Designing a nanobody against a Ciona intestinalis BTB domain-containing protein

The surface this nanobody covers is mostly helical, with a hydrophobic patch, several acidic side chains and a few loop residues. It belongs to a BTB domain-containing protein from Ciona intestinalis. All structures and binding outcomes here are computed predictions, not measurements.

Target sequence: MASSKLLSCDGHFDFIMDMLVKQRNNREYCDVTLVAEGQKFPAHRAILAASSKYFHTMFSSQMKEKFEKEIRIKEVTKVAMKQVIAFIYTNKVLLSEENIDEVLHAASLMQVQDLLALVIQYLSDEISPMNCLHYRQLGILYSLNDLISECDRCIWENFDEVSAQEKFLDIDEVEIEKLISSDELVVESEEVVYECLVGWVKHDLETRKQYFPTLFKHLRLQYVEIDYLSKYIRK

Starting nanobody, numbered sequentially rather than by an antibody scheme: QVQLVESGGGLVQAGDSLRLSCAASGRTSSIGRMGWFRQAPGKERERVASIFLSSGATDYADSVKGRFTISRDNAKRTLYLQMNTLKPEDTAVYYCAAATFGYKLYWGQGTQVTVSS

A model of the two together, with the target as the first chain:
């Protein structure tokens, strides 16, 4: 009869990562340096490759970056690189309105999936009327459908405030049609939506005038259904 | 300001190939990322492919991996989408998009691609 036991030690992996953080800070055993906006970030290839498919592919390919001691990452800011490296080594990231765009970009580019999940969570948790148009654009860029839906709800519930922002004029005809055609749109009067549409068309009249008839039809149907339902439900 | 104009759409048969072009003009030096999106009738607009202009790193939707290739010609300021082995499900209006380093998103007017069975 076999009498072996499989024993484990809680906290061993945390201890190893604590030591790797210290070794990185002292530049001990680092075999690569990442460069973002001229700032150097010494690191360990094994750690980068384990946490990022981008680096795994880079270091396992026949590309010259496999052997380079310094690798320039032109698409990533030094602020974002600092947060990505901190996350990889410590499982922690500091996110704010000031860095969220850059960190999202870096996490997506480097395919650091657990970091990307935290960035998406931050975006969802922080949606407000003041940022929902911007976060919606990020959702489109990164194909974050749940984030887009949450932003749309915020826009629908706060349409007066959101539609008055200059950034609203940046959305194109496909996205404005989606927003104004929804039954979830909450406005006090048809004039709000009409004035929004007119302002949007006038912002780029040559391109946008062709969309006015189609978009205008949504305004009428939206208000008729709301008025009918309101009267029907009260009675 | 950035302006995007798509071309190369049309009617093709299933299995055919088609190449879309997107000419970028205006303040193109501020563009960091470009891509292709598509919208089929009654559906939401979806990402097809994107490319980071400085590194050349690409990303594709699962539905087009292995069939579509995004590329660019920086000298001509033109983005391409090579679409091979086209299927009727690829029928859509295809939009070129550009994102600046400030994360402002610009769209083209779209070009129709129709794939008949």
């Amino acid at each position: 009869m076999a009498s072996s036991k499989l024993l484990s030690c809680d906290g061993h992996f945390d201890f190893i990562m604590d030591m790797l953080v210290k070794q990185r800070n002292n530049r001990e055993y680092c075999d690569v340096t990442l460069v973002a906006e001229g700032q150097k970030f010494p690191a360990h290839r094994a750690i980068l490759a384990a946490s990022s498919k981008y680096f795994h592919t880079m270091f396992s390919s026949q590309m010259k970056e496999k052997f380079e001691k310094e690798i320039r990452i032109k698409e990533v800011t030094k602020v974002a690189m600092k947060q990505v490296i901190a996350f990889i080594y410590t499982n922690k990231v500091l996110l704010s309105e000031e860095n969220i765009d850059e960190v999202l970009h870096a996490a997506s580019l480097m395919q650091v999936q657990d970091l990307l999940a935290l960035v998406i969570q931050y975006l969802s948790d922080e949606i407000s009327p003041m940022n929902c148009l911007h976060y919606r654009q990020l959702g489109i860029l990164y194909s974050l459908n749940d984030l887009i839906s949450e932003c749309d709800r915020c826009i629908w519930e706060n349409f007066d405030e959101v539609s008055a922002q200059e950034k609203f004029l940046d959305i194109d005809e496909v996205e404005i049609e989606k927003l104004i055609s929804s039954d979830e749109l909450v406005v006090e009067s048809e004039e709000v939506v009409y004035e929004c549409l007119v302002g949007w068309v006038k912002h780029d009249l040559e391109t946008r005038k062709q969309y006015f008839p189609t978009l205008f039809k949504h305004l009428r149907l939206q208000y008729v259904e709301i008025d009918y339902l309101s009267k029907y439900i009260r009675k | 300001q950035v302006q995007l104009v798509e071309s190369g759409g049309g009617l093709v048969q299933a299995g055919d190939s088609l190449r879309l072009s997107c000419a970028a003009s205006g303040r193109t030096s501020s563009i960091g990322r470009m891509g292709w999106f598509r919208q089929a009738p009654g559906k939401e607009r979806e990402r097809v492919a994107s490319i980071f202009l400085s590194s050349g790193a690409t990303d594709y939707a699962d539905s087009v991996k292995g069939r579509f290739t995004i590329s660019r010609d920086n000298a001509k300021r033109t983005l391409y989408l090579q679409m091979n082995t086209l299927k009727p499900e690829d029928t859509a209006v295809y939009y070129c998009a550009a994102a600046t380093f400030g994360y402002k998103l610009y769209w083209g007017q779209g070009t129709q691609v129709t794939v008949s069975s």

At the start, the binder's CDR2 loop rests Phe52 against target Glu75, His105 and Leu109, while its CDR3 loop sets Tyr103 against target Asp101 and His105. The framework adds salt bridges and nonpolar contacts. This design is the first running best, and each candidate is built on, and compared with, the running best of the moment.

If CDR2 serine 54 were changed to isoleucine, would binding suffer?

Result: Yes, predicted binding suffers greatly. Binder Ser54 hydrogen bonds to target Glu75, which an isoleucine side chain cannot do. The candidate has no reliable modelled placement, however, so the cause is uncertain.

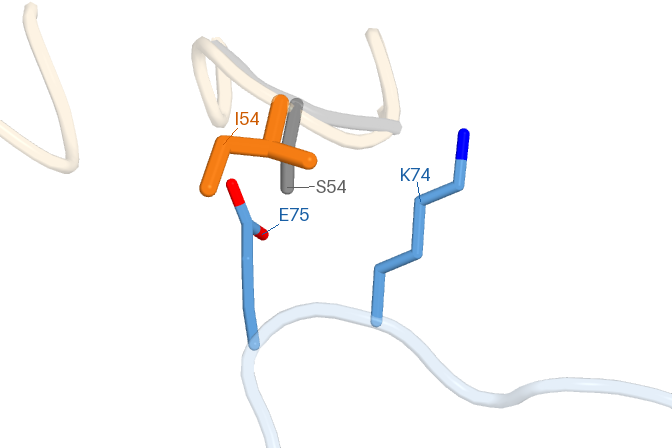
Serine 54 to isoleucine near target Lys74 and Glu75, with the old side chain gray, the new one orange and target residues blue. Dashes in these pictures mark polar contacts in a single prediction; the text follows the consensus of the predictions, so the two can differ.

How is the bound state affected by pairing serine 54 to isoleucine with tyrosine 103 to phenylalanine?

Result: The modelled bound state is strongly destabilised. Both positions lose a hydroxyl, and no dependable complex emerges. Since Ile54 alone is already a large setback, this says little about Phe103.

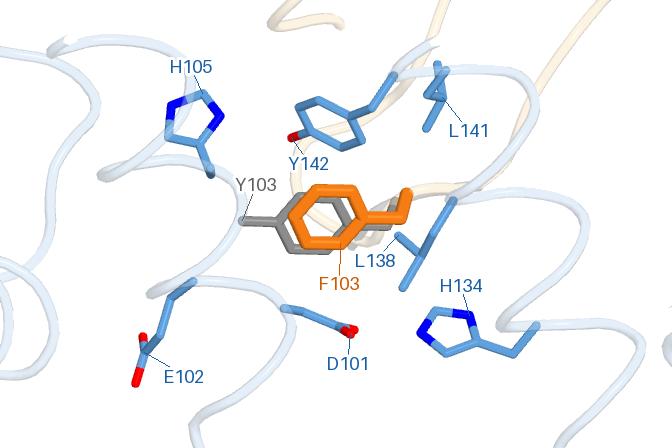
Tyrosine 103 to phenylalanine near target Asp101, Glu102, His105 and Leu138.

Is phenylalanine 52 to leucine with alanine 99 to arginine affinity-enhancing, affinity-reducing or neutral?

Result: It is predicted to be sharply affinity-reducing. In CDR3, Ala99 lies against target Leu141. Putting a charge there may be costly, as may removing the ring at binder position 52, but the candidate docks too uncertainly to tell.

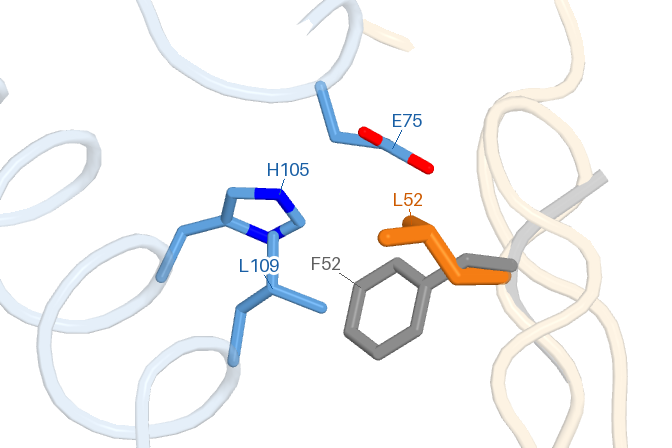
Phenylalanine 52 to leucine, overlaid on the earlier pose, with target Glu75, His105 and Leu109.

Suppose you are considering ordering the tyrosine 103 to proline variant. Does it bind better or worse than the running best?

Result: Much worse, by prediction, with no settled binding position. Proline removes the ring that meets target Asp101 and His105 and also constrains the CDR3 backbone. Either effect could matter.

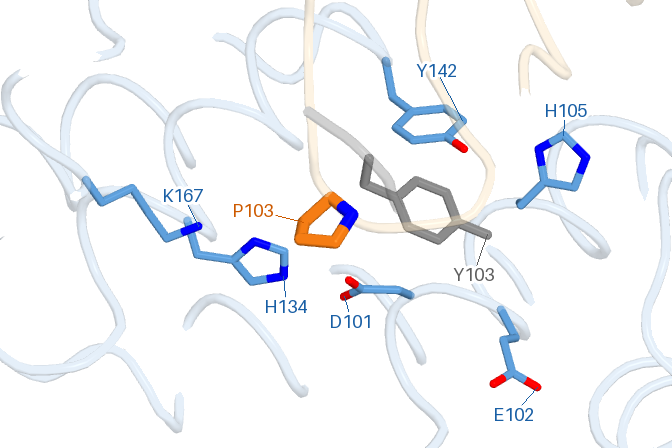
Tyrosine 103 to proline near target Asp101, Glu102 and His105.

Would a variant with serine 55 to lysine and tyrosine 103 to lysine outcompete the running best?

Result: No, it is expected to lose badly. Binder Ser55 hydrogen bonds to target Glu75, and binder Tyr103 touches target Asp101. Lysines might seem suited to these acidic neighbours, yet no convincing complex forms, suggesting that opposite charge is not enough.

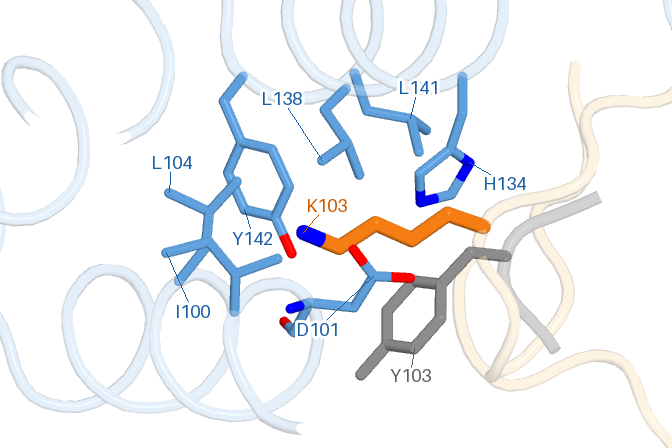
Tyrosine 103 to lysine, overlaid on the earlier pose, with target Asp101, His134 and Leu138.

Would binding suffer from phenylalanine 52 to threonine plus serine 55 to phenylalanine?

Result: Yes, predicted binding falls steeply, and the placement becomes unreliable. CDR2 loses the ring against target His105 and Leu109 and gains one where a small serine meets target Glu75. Lost packing and new crowding are both plausible causes.

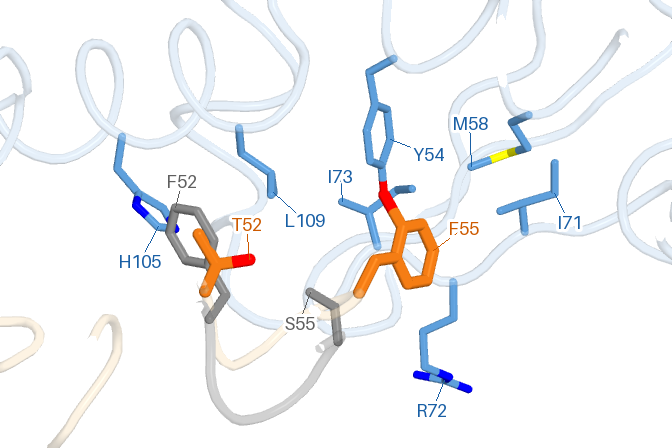
Phenylalanine 52 to threonine and serine 55 to phenylalanine near target Ile73, His105 and Leu109.

What do phenylalanine 52 to leucine and serine 54 to lysine do to the bound state?

Result: They greatly destabilise it in the model. The binder gives up both the Phe52 ring and the Ser54 hydroxyl beside target Glu75. With no trustworthy arrangement to inspect, neither mutation can be singled out.

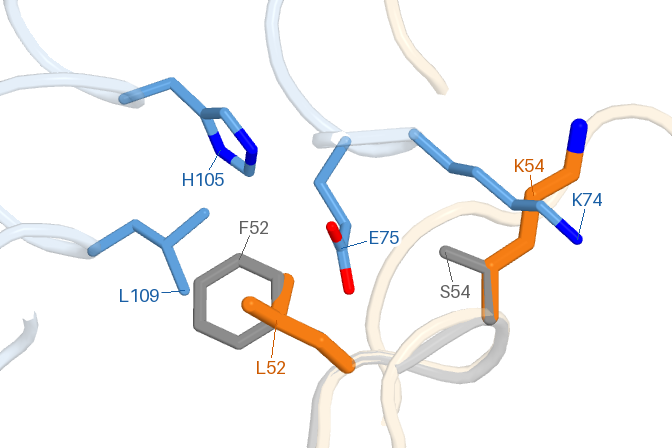
Phenylalanine 52 to leucine and serine 54 to lysine, overlaid on the earlier pose, with target Lys74, Glu75, His105 and Leu109.

How would you categorise the effect on affinity of arginine 33 to leucine with serine 55 to alanine?

Result: Affinity-enhancing, as predicted, and both mutations enter the running best. In CDR1, Arg33 only grazes target Leu141 and Tyr142, whereas Leu33 settles against Tyr142. Binder Ala55 trades serine's hydrogen bonds to target Glu75 for contact with target Leu109. Both changes put nonpolar groups against hydrophobic residues, which may explain their joint gain.

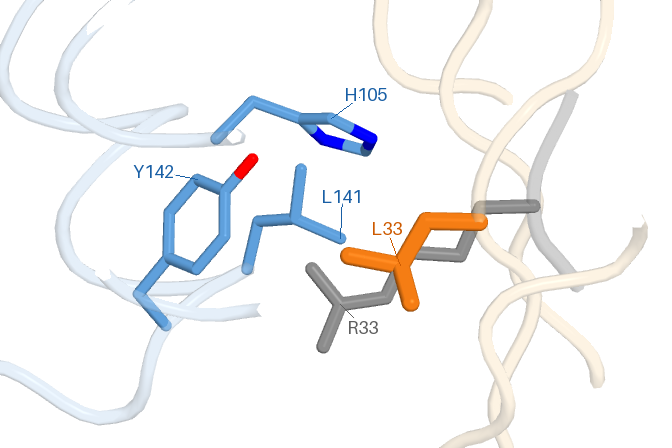
Arginine 33 to leucine near target His105, Leu141 and Tyr142.

If you ordered the phenylalanine 101 to serine variant, should you expect better or worse binding?

Result: Better; predicted binding improves, and Ser101 is kept. In CDR3, Phe101 only brushes target Glu75, and serine makes no lasting target contact. The contacts do not explain the gain, though the loop may benefit from shedding a little-used hydrophobic ring.

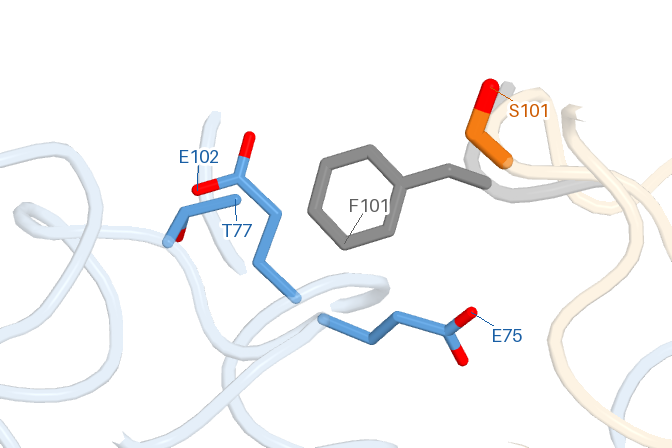
Phenylalanine 101 to serine with target Glu75, Thr77 and Glu102.

Could serine 54 to asparagine with tyrosine 103 to glycine outcompete the running best?

Result: No, it is predicted to lose by a wide margin. Binder Asn54 still meets target Glu75 but no longer Lys74. Binder Tyr103 lies against target Asp101, His105 and Leu138, while Gly103 merely skims target His134 and Gln137. The missing ring seems the likelier cause, although the mutations are not separated.

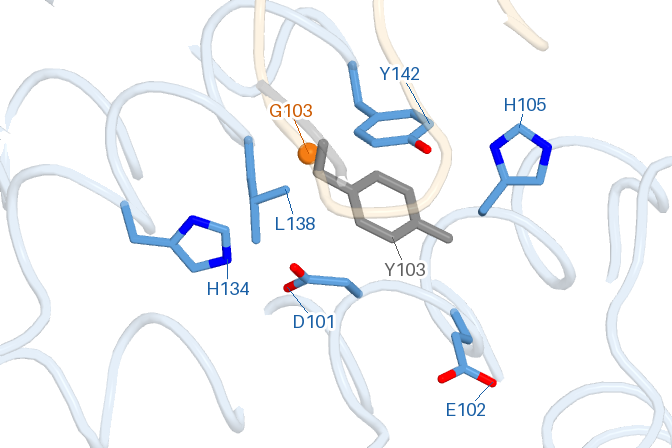
Tyrosine 103 to glycine near target Asp101, His105, His134 and Leu138.

If serine 54 to glutamate and lysine 104 to asparagine were made together, would binding suffer?

Result: No, predicted binding holds about steady, and neither is kept. In CDR3, Asn104 loses lysine's salt bridge to target Asp170. Binder Glu54 and Ala55 gain backbone hydrogen bonds to target Glu75, while Ala55 leaves target Leu109. The gains and losses may cancel.

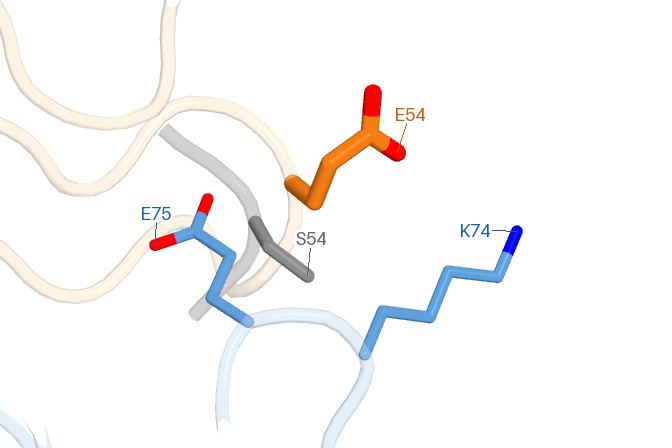
Serine 54 to glutamate near target Lys74 and Glu75.

How would you characterise the bound state after leucine 33 to glutamate and alanine 55 to leucine?

Result: It is predicted to be severely destabilised, with no clear docking position. Binder Leu33 sits against target Leu141 and Tyr142, probably a poor setting for a charge. Leucine may also be too large where binder Ala55 meets target Leu109.

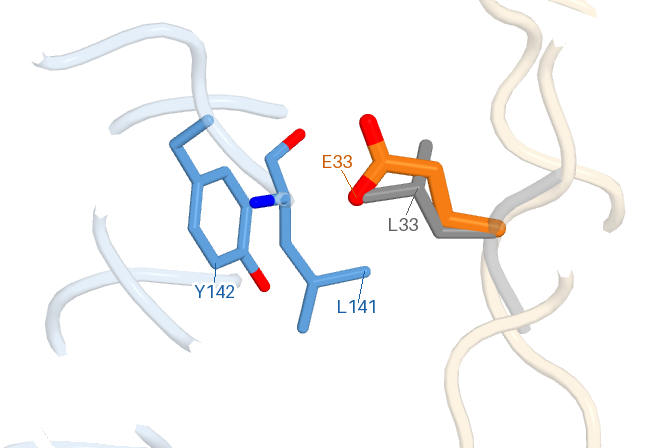
Leucine 33 to glutamate, overlaid on the earlier pose, with target Leu141 and Tyr142.

Do glycine 32 to lysine and leucine 53 to tryptophan enhance affinity, reduce it or leave it alone?

Result: They enhance predicted affinity, and both are carried forward. In CDR1, Gly32 has only a glancing contact with target Glu75, whereas the long Lys32 side chain reaches target His105. Neither residue at CDR2 position 53 touches the target consistently. Lysine supplies the visible new contact, but tryptophan could contribute indirectly.

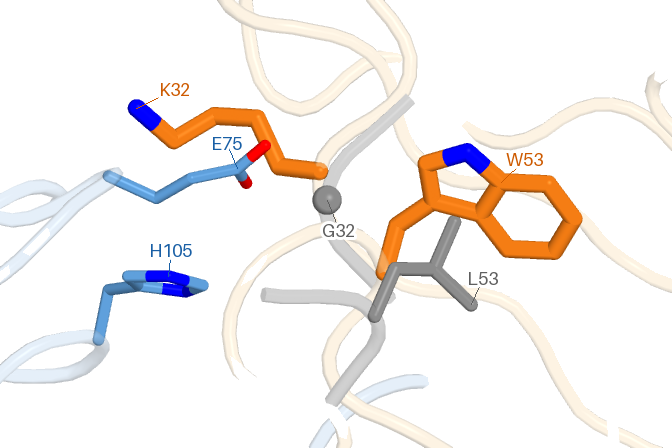
Glycine 32 to lysine and leucine 53 to tryptophan with target Glu75 and His105.

Would ordering serine 54 to arginine with tyrosine 103 to arginine get you a better or a worse binder?

Result: A far worse one, by prediction, that cannot be placed reliably. Binder Ser54 contacts target Glu75, and binder Tyr103 contacts target Asp101 and His105. Flexible arginines may fail to reproduce that fit despite their complementary charge.

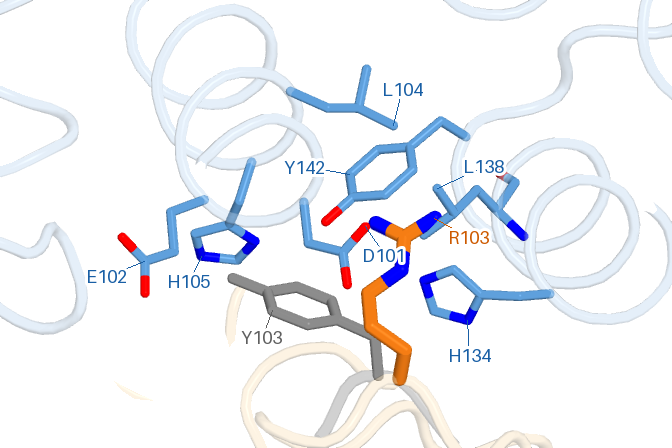
Tyrosine 103 to arginine, overlaid on the earlier pose, with target Asp101, Glu102, His105 and Leu138.

Would alanine 99 to leucine with tyrosine 103 to phenylalanine beat the running best to the target?

Result: Yes, it is expected to, and both mutations are kept. Binder Leu99 reaches target Tyr142 as well as Leu141. Binder Phe103 retains target Asp101 and His105 and adds Glu102 and Leu138. Elsewhere, binder Lys32 gains a salt bridge to target Glu102, framework Phe37 meets target Leu141, and binder Ala55 gains a backbone hydrogen bond to target Glu75. Together the mutations appear to seat the binder more snugly on the hydrophobic patch.

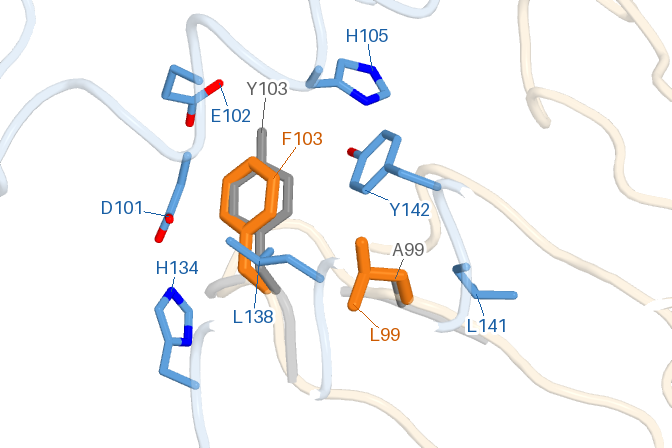
Alanine 99 to leucine and tyrosine 103 to phenylalanine near target Glu102, His105, Leu138, Leu141 and Tyr142.

Would leucine 33 to isoleucine with serine 54 to isoleucine harm binding?

Result: No, predicted binding is about the same, and the running best stays. Binder Ile33 keeps target Leu141 but loses Tyr142, and binder Ile54 rests against target Glu75 as serine does. Ile54 is very damaging in the starting design, so its effect seems to depend on context. By now Ser54 has no hydrogen bond to lose, which may be why.

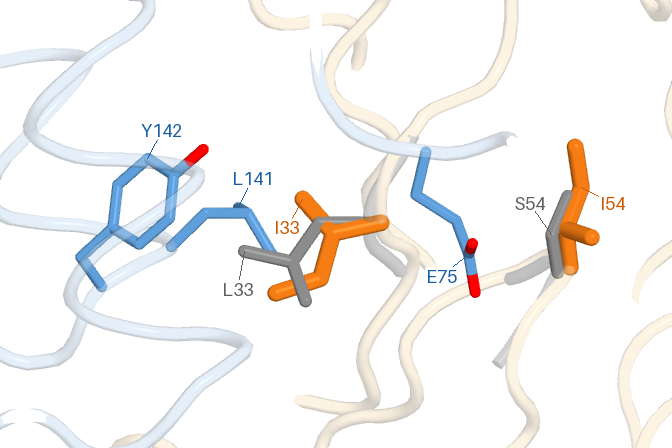
Leucine 33 to isoleucine and serine 54 to isoleucine near target Glu75, Leu141 and Tyr142.

How does the bound state respond to phenylalanine 103 to arginine with leucine 105 to tyrosine?

Result: The computed bound state is greatly destabilised, leaving no credible placement. In CDR3, Leu105 nestles against target Gln137, Ile140 and Leu141, with a backbone hydrogen bond to Gln137. Tyrosine may crowd that site, while arginine replaces the well-packed binder Phe103 with a charge. Either could be responsible.

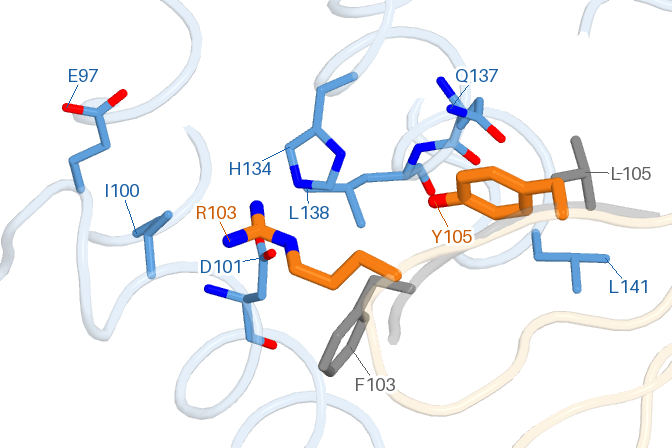
Phenylalanine 103 to arginine and leucine 105 to tyrosine, overlaid on the earlier pose, with target Asp101, Gln137, Leu138 and Leu141.

The best design overall carries Lys32, Leu33, Trp53, Ala55, Leu99, Ser101 and Phe103. It is predicted to bind far better than the start, and its interface is modelled with confidence.

Final sequence: QVQLVESGGGLVQAGDSLRLSCAASGRTSSIKLMGWFRQAPGKERERVASIFWSAGATDYADSVKGRFTISRDNAKRTLYLQMNTLKPEDTAVYYCAALTSGFKLYWGQGTQVTVSS

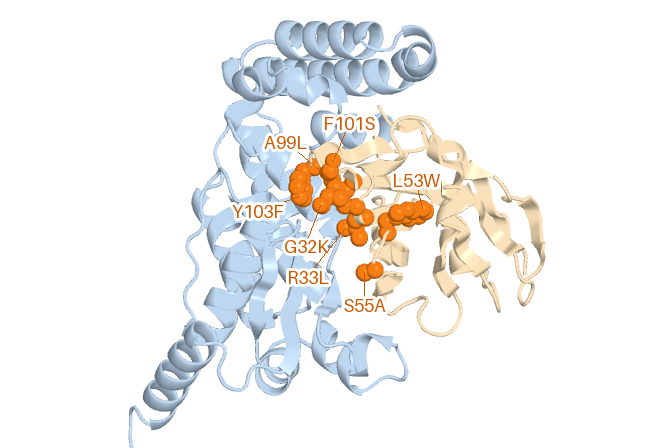
The final complex, with the target pale blue, the binder pale orange and side chains that differ from the start as orange spheres.

The predictions favor nonpolar side chains over target Ile140, Leu141 and Tyr142, supplied by binder Leu33, Phe37, Leu99, Leu105 and Trp107. Around target His105, they favor aromatic rings at binder positions 52 and 103. Every candidate lacking either ring fares far worse, though only proline at 103 is tested alone. Near target Glu75, a small residue at binder position 55 is preferred, while position 54 accepts larger ones in some contexts. At binder position 101, serine does better than phenylalanine.

The favored design pairs its charges with specific partners: binder Lys32 with target Glu102, binder Glu44 with target Lys178, binder Arg45 with target Asp172 and Glu175, and the possibly dispensable binder Lys104 with target Asp170. Largely on the evidence of paired mutations, the predictions argue against charge at binder positions 33, 99 and 103, and against added bulk at 55 and 105.